User: The target is a GCN5-like N-acetyltransferase: MIVIQSPRLQLSQFQMRDAQEVFGCITPAIARFMPWEPPSWSEYVTRCEKRVQAPEPNKFSFVVRRLDNRECLGMASLEDADSVSPVLGLWLKESAHGQGFGREVVAALVEWGHATLGKGSFIYPVAIQNIASRRIAENLHGEIIGNRTNPKYDSVVYRIPFYESPNSQFS

The starting antibody Fv, numbered sequentially along each chain, is: VH: QVQLKESGPGLVAPSQSLSITCTVSGFSLTDYVINWVRQPPEKGLEWLGMILPLGSQLYNSALKSRLSITKDNSKSQVFLKMNSLQTDDTARYYCAMDEDDRGLGYWGQGTLVTVSA VL: NIMMTQSPSSLAVSAGEKVTMSCKSSQSLFSISKQKNYLAWYQQKPGQSPKLLIYWASNRESGVPDRFTGSGSGTDFTLTINSVQTEDLAVYYCHQNLGEPTFGGGTKLEIK

Co-folded model of the target and the binder:
Amino acid sequence: MIVIQSPRLQLSQFQMRDAQEVFGCITPAIARFMPWEPPSWSEYVTRCEKRVQAPEPNKFSFVVRRLDNRECLGMASLEDADSVSPVLGLWLKESAHGQGFGREVVAALVEWGHATLGKGSFIYPVAIQNIASRRIAENLHGEIIGNRTNPKYDSVVYRIPFYESPNSQFS
Amino acid sequence: QVQLKESGPGLVAPSQSLSITCTVSGFSLTDYVINWVRQPPEKGLEWLGMILPLGSQLYNSALKSRLSITKDNSKSQVFLKMNSLQTDDTARYYCAMDEDDRGLGYWGQGTLVTVSA
Amino acid sequence: NIMMTQSPSSLAVSAGEKVTMSCKSSQSLFSISKQKNYLAWYQQKPGQSPKLLIYWASNRESGVPDRFTGSGSGTDFTLTINSVQTEDLAVYYCHQNLGEPTFGGGTKLEIK
Repeated sequence: MIVIQSPRLQLSQFQMRDAQEVFGCITPAIARFMPWEPPSWSEYVTRCEKRVQAPEPNKFSFVVRRLDNRECLGMASLEDADSVSPVLGLWLKESAHGQGFGREVVAALVEWGHATLGKGSFIYPVAIQNIASRRIAENLHGEIIGNRTNPKYDSVVYRIPFYESPNSQFS
Repeated sequence: QVQLKESGPGLVAPSQSLSITCTVSGFSLTDYVINWVRQPPEKGLEWLGMILPLGSQLYNSALKSRLSITKDNSKSQVFLKMNSLQTDDTARYYCAMDEDDRGLGYWGQGTLVTVSA
Repeated sequence: NIMMTQSPSSLAVSAGEKVTMSCKSSQSLFSISKQKNYLAWYQQKPGQSPKLLIYWASNRESGVPDRFTGSGSGTDFTLTINSVQTEDLAVYYCHQNLGEPTFGGGTKLEIK
């Protein structure tokens, strides 16, 4: 089981026992900028069972939890892991917004994808109107490389590079 | 002619384990979720957990450390195990099925389990 | 978990009278994707298993008499029995399956 740790958070590979807590984090506000609608409980657990029992190769799904109290905050993903630039995904529950957690998650995934998968950059599609997620990408040196459309909204596509910290290089 | 029937031990001593079998007919366990629900005497209904078509289990969070749900698709049987029984686990235990996301349309008749010294 | 609160806990009426009972949830049971309220009502007669009466807040299950009507949306739901029959003596439970399934505490209906 893959575990990624950041200063305040732990990202652990999604398991079926996480389903109840993750489902409790989903709201219409979160789904507004995601390519899905909030599911019913039965829809959600059925979908989760398929992911766990027949996992897609080159896709990693993580539950985001606080280190201090184990509170479930949402989900993060890295997809197309065999491509030149894997695709990042992230959503956090509403009460977890505005605390720097999103940036911390994305930074942790970038570092892990570099260290474990050897990747130098990552794709992060963001709904054009999702200002908070765009700031995350930009604060991590992301550059817009294109656009895409899905049935719900238009997105900008960021490429986020891996940057090696000067301190980690000499520590 | 969907049918579910529970079979259990009747009387169990405190601190022991409970094992109940739900035998189903008229459908395949590979196609439907089976739920477990209990009802203490003269009290309401409490959802215990479920087993999904591919065998994954989910449990009532308050009870999950004591529960285990398994199944044998070829025998059309679902099994509930509950550990560390106490007298307040005395209840009628039901298995039930939700065919199409409506709620529990099919119920067994339930089996009474009494936890007493 | 979504908490389900039923009221009253019990009531007694004469046959032919109209009865209403309430179920309230701690959060909305409306699914945007399905455009339905994930609320069900069950009847449990003495010595019997629960029987599904109403699903998606207002749809009668097959074989359920017209006198049973479910209504409400979001967090507030009502079961109405327009002309109570003697065979309606039961405990009535509401239940949600939008999230981890939970039941209300029940309303006991007695016939005078």

Expert: Structures and outcomes alike are computed rather than measured, with each effect drawn from a comparison of predicted interfaces.

User: What happens with S to Y at light-chain position 33?

Expert: Light-chain S33 hydrogen-bonds to the backbone of target P38. This candidate underperforms the starting design in silico. The model cannot place it reliably, so lost bonding or crowding by the ring are only possible explanations. The starting design remains the incumbent.

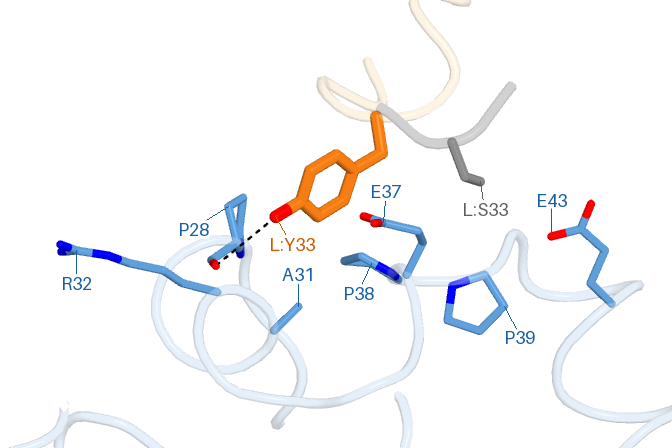
S to Y at light-chain position 33 near target E37, P38 and P39, with the old side chain gray, the new one orange and target residues blue. Throughout, dashed lines are the polar contacts of just the one model drawn; the text goes by what most predictions agree on, which may be fewer bonds.

User: How about S to D at light-chain position 31 with I to Y at light-chain position 32?

Expert: Light-chain S31 has no stable target contact, while its neighbor I32 rests against target P28. The pair is predicted to be strongly deleterious. No dependable binding arrangement emerges, and the effects of added charge and added bulk cannot be separated.

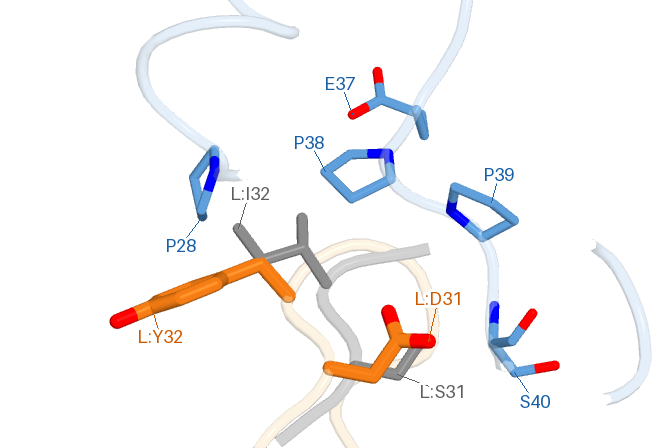
S to D at light-chain position 31 and I to Y at 32, with target P28, P38 and S40.

User: And L to F at heavy-chain position 52 with G to Y at light-chain position 99?

Expert: Heavy-chain L52 lies against target V45 and E49, and light-chain G99 grazes target F23 and W41. By the model, this candidate is much less likely to bind. Its placement is uncertain, though either ring might be too large for its site.

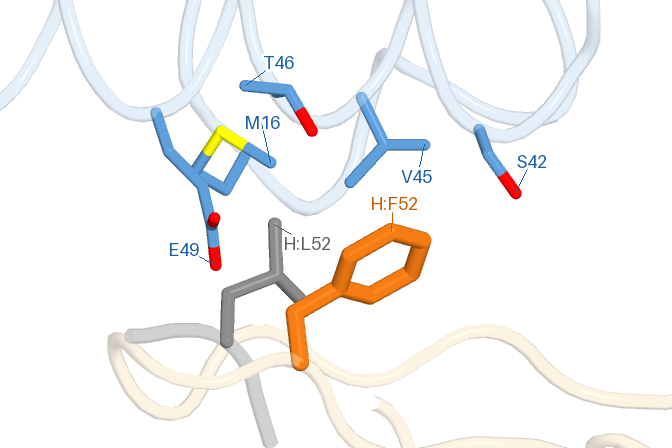
L to F at heavy-chain position 52, with target V45, T46 and E49.

User: What does D to I at heavy-chain position 101 do?

Expert: This CDR-H3 aspartate hydrogen-bonds to target S40 and S42. The candidate is expected to be a far weaker binder. Its contacts are unresolved, but an isoleucine side chain cannot accept hydrogen bonds, which probably makes it a poor partner for these serines.

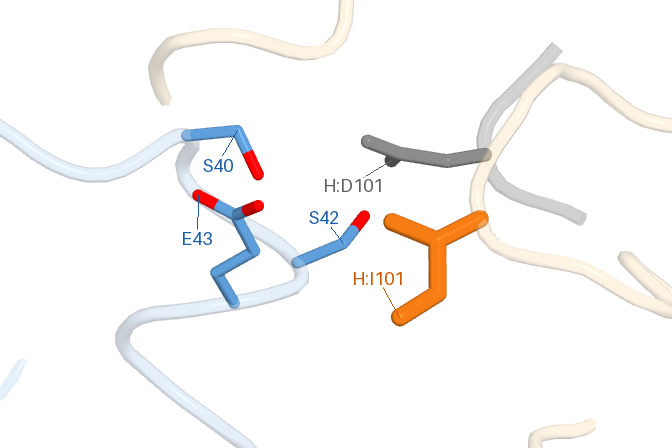
D to I at heavy-chain position 101, with target S40, S42 and E43.

User: What about L to F at heavy-chain position 58?

Expert: Heavy-chain L58, in CDR-H2, sits against target M16, W41 and V45. The replacement is predicted to be beneficial, and this candidate becomes the incumbent. Phenylalanine keeps those partners and reaches target A19, suggesting that it fills this hydrophobic patch more completely.

Elsewhere, heavy-chain M50 now meets target W41. There are apparent costs too: heavy-chain S56 leaves target M16, heavy-chain Y59 loses its backbone hydrogen bond to target Q20, and heavy-chain D101 loses its bond to target S42 while approaching the like-charged target E43.

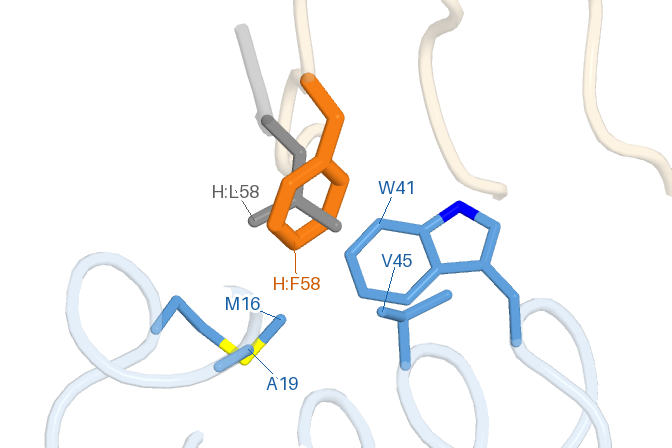
L to F at heavy-chain position 58, with target M16, A19, W41 and V45.

User: How does L to Y at heavy-chain position 52 fare alongside S to M at light-chain position 31?

Expert: Heavy-chain L52 still contacts target V45 and E49, and light-chain S31 just brushes target P38. In silico, the candidate underperforms the incumbent by a wide margin and has no clear docking position. As with phenylalanine, a ring at heavy-chain 52 may crowd the target helix, but neither ring is examined alone.

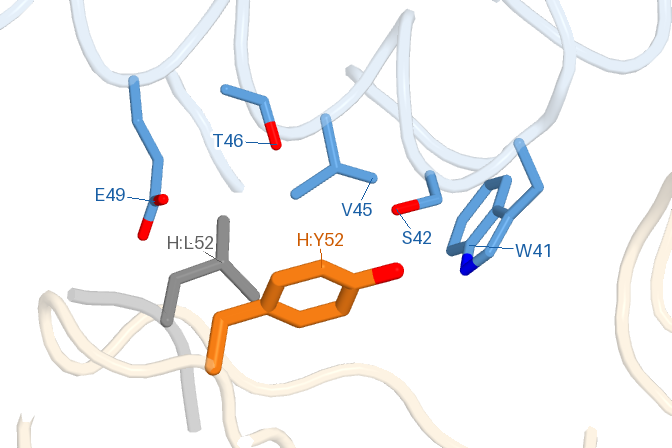
L to Y at heavy-chain position 52, with target V45, T46 and E49.

User: What follows from S to R at heavy-chain position 56?

Expert: Heavy-chain S56 nestles against target E49, hydrogen-bonding to it through both backbone and side chain. The model makes binding much less likely and offers no trustworthy geometry. Although arginine complements glutamate in charge, its length may disrupt the close bonding that serine allows.

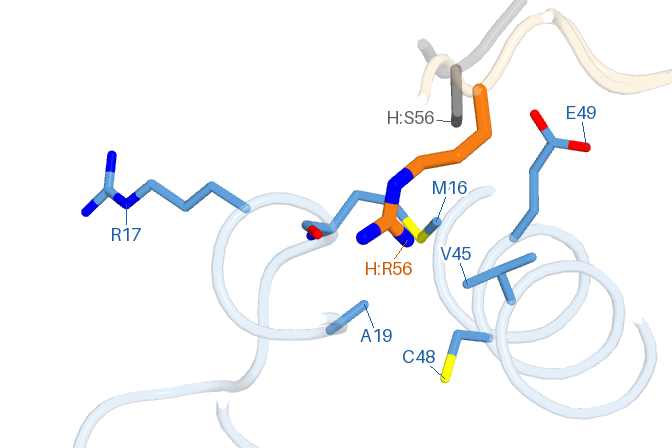
S to R at heavy-chain position 56, overlaid on the earlier design's pose, with target M16, V45 and E49.

User: And E to P at light-chain position 100?

Expert: Light-chain E100, in CDR-L3, hydrogen-bonds to target Q20. This candidate greatly outperforms the incumbent in silico and takes its place. Proline lies against target F23 and W41. Its nonpolar ring plausibly suits those aromatic surfaces better than a charged side chain does, and it may also steady the loop.

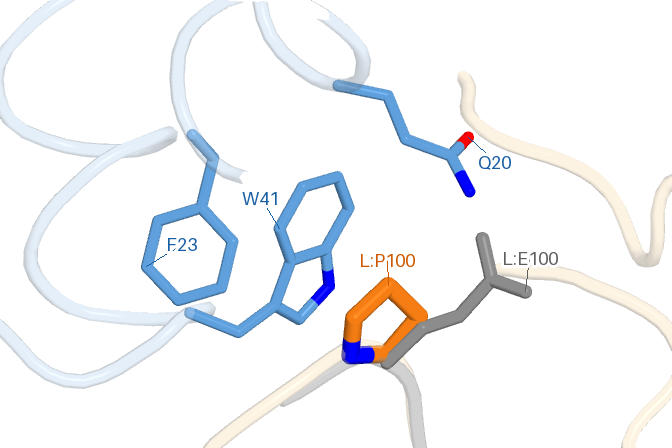
E to P at light-chain position 100, with target Q20, F23 and W41.

User: What about D to E at heavy-chain position 101 with S to L at light-chain position 31?

Expert: Heavy-chain D101 hydrogen-bonds to target S40, while light-chain S31 only skims target P38. The candidate is expected to be a stronger binder, so both replacements join the incumbent. The glutamate keeps the bond to target S40 and leans on S42, while the leucine covers target P39 and S40. Longer reach may help at both positions, but neither replacement can be credited alone.

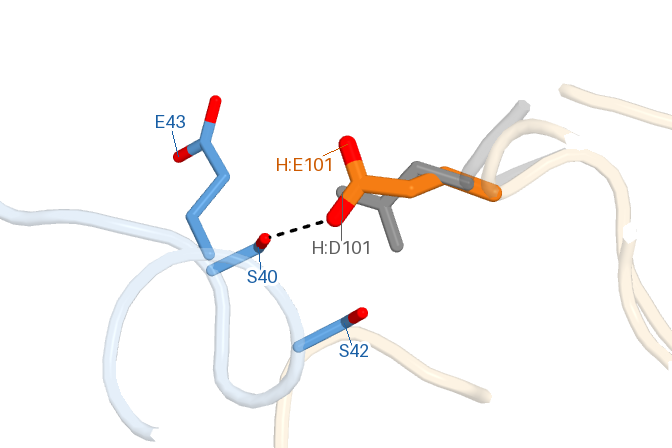
D to E at heavy-chain position 101, with target S40, S42 and E43.

User: How do F to L at heavy-chain position 58 and G to T at light-chain position 99 fare together?

Expert: Heavy-chain F58 touches target M16, A19, W41 and V45, and light-chain G99 has only glancing contact with target F23 and W41. The predicted effect is strongly deleterious. Leucine no longer reaches target A19, and threonine presses against target F23. Light-chain L31 and L98 lose contact with target P39 and S40, respectively, although new contacts form elsewhere with target Q20, V45 and Q53. Undoing the earlier phenylalanine gain probably contributes, and threonine may also displace its loop.

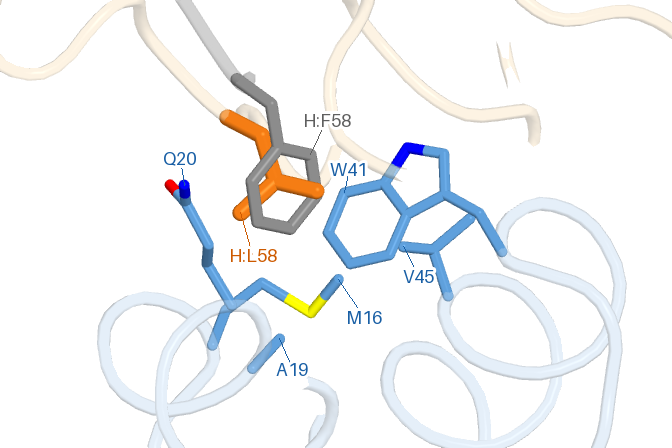
F to L at heavy-chain position 58, with target M16, A19, W41 and V45.

User: What happens with P to E at light-chain position 100?

Expert: In the incumbent, light-chain P100 rests on target Q20 and W41. A much weaker binder is expected. Glutamate recovers its hydrogen bond to target Q20 but gives up W41, supporting the inference that proline's fit or rigidity is worth more than that bond.

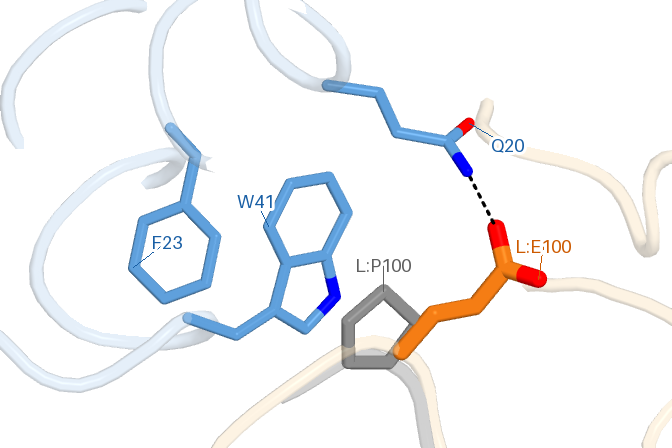
P to E at light-chain position 100, with target Q20, F23 and W41.

User: And L to E at heavy-chain position 52?

Expert: This leucine lies along target V45 and E49. The candidate underperforms heavily in silico. The antibody shifts, and the new glutamate forms a salt bridge with target R47. Heavy-chain L54 and G55 lose their backbone hydrogen bonds to target E49, and that L54 also leaves target Q53. Repulsion from target E49 may drive the move, with the salt bridge apparently unable to compensate.

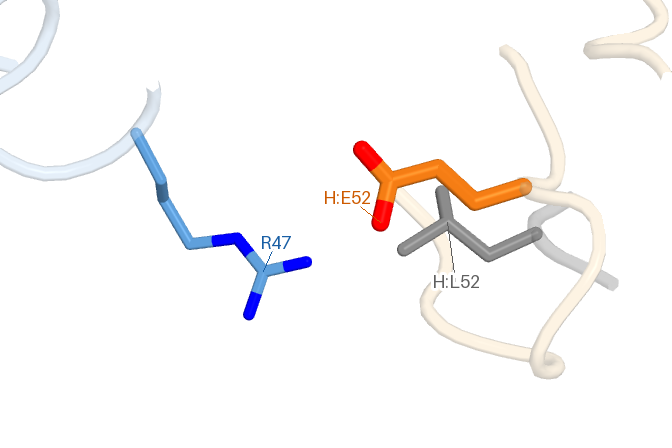
L to E at heavy-chain position 52, with the old binder overlaid on the new pose and target R47 drawn.

User: What about L to G at heavy-chain position 52 with P to Q at light-chain position 101?

Expert: Heavy-chain L52 covers target V45 and E49, while light-chain P101 makes marginal contact with target W41. This pair is far less likely to bind, by the model. Glycine scarcely reaches target E49, and glutamine finds no lasting partner. Heavy-chain M50 gains contact with target V45, but heavy-chain G55 loses its backbone bond to target E49. Lost packing or greater flexibility in either loop could be responsible.

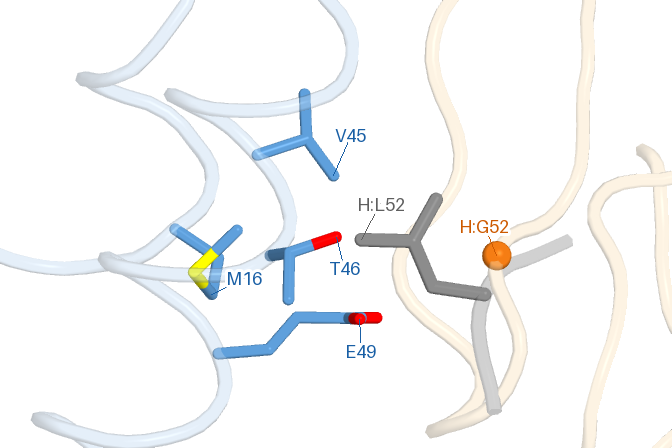
L to G at heavy-chain position 52, with target V45, T46 and E49.

User: What does L to I at light-chain position 98 do?

Expert: Light-chain L98 touches target S40 and forms a backbone-to-backbone hydrogen bond with target W41. The replacement is predicted to be neutral, so the incumbent stays. Isoleucine loses the side-chain contact but keeps the backbone bond, which may be the more important interaction.

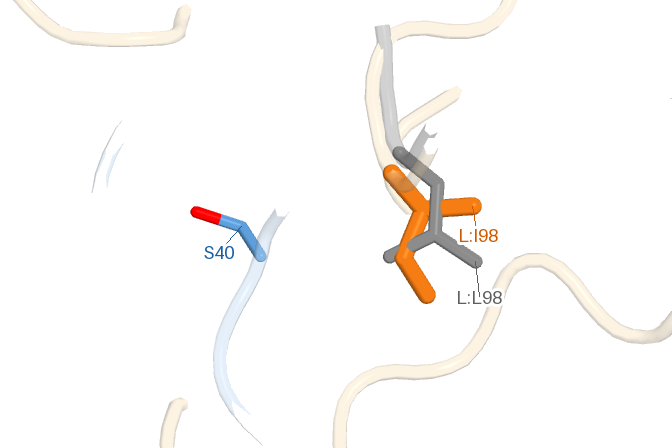
L to I at light-chain position 98, with target S40.

User: Which design is best overall?

Expert: It carries L to F at heavy-chain position 58, D to E at heavy-chain position 101, S to L at light-chain position 31 and E to P at light-chain position 100. It has a confidently modelled interface and far outperforms the starting design in silico.

Its sequence is: VH: QVQLKESGPGLVAPSQSLSITCTVSGFSLTDYVINWVRQPPEKGLEWLGMILPLGSQFYNSALKSRLSITKDNSKSQVFLKMNSLQTDDTARYYCAMDEDERGLGYWGQGTLVTVSA VL: NIMMTQSPSSLAVSAGEKVTMSCKSSQSLFLISKQKNYLAWYQQKPGQSPKLLIYWASNRESGVPDRFTGSGSGTDFTLTINSVQTEDLAVYYCHQNLGPPTFGGGTKLEIK

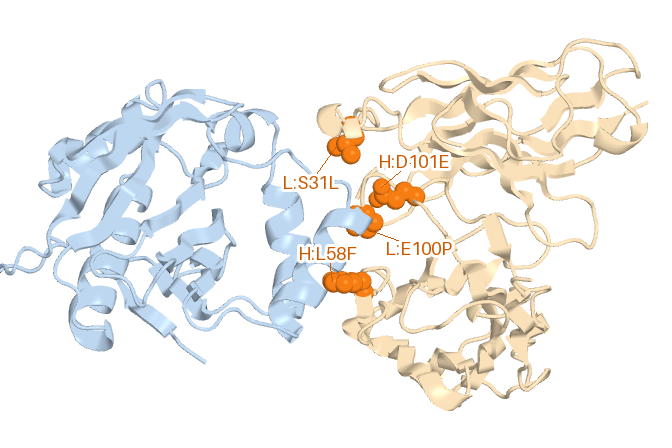
The whole final complex, with the target pale blue, the binder pale orange and side chains that differ from the start as orange spheres.

User: What does this target want from a binder?

Expert: The predictions favor nonpolar rings around target W41: phenylalanine at heavy-chain 58 and, especially, proline at light-chain 100. Around target E49, they favor leucine at heavy-chain 52 and serine at heavy-chain 56, with the backbone bonds from heavy-chain L54 and G55 intact. Near target S40, they favor a hydrogen-bond acceptor at heavy-chain 101, best as glutamate paired with leucine at light-chain 31. Light-chain 98 bonds to target W41 through its backbone and accepts leucine or isoleucine.

They disfavor glutamate at heavy-chain 52 or light-chain 100, arginine at heavy-chain 56, isoleucine at heavy-chain 101 and tyrosine at light-chain 33. Aromatics or glycine at heavy-chain 52 and larger residues at light-chain 99 also look risky, though that evidence comes only from paired replacements.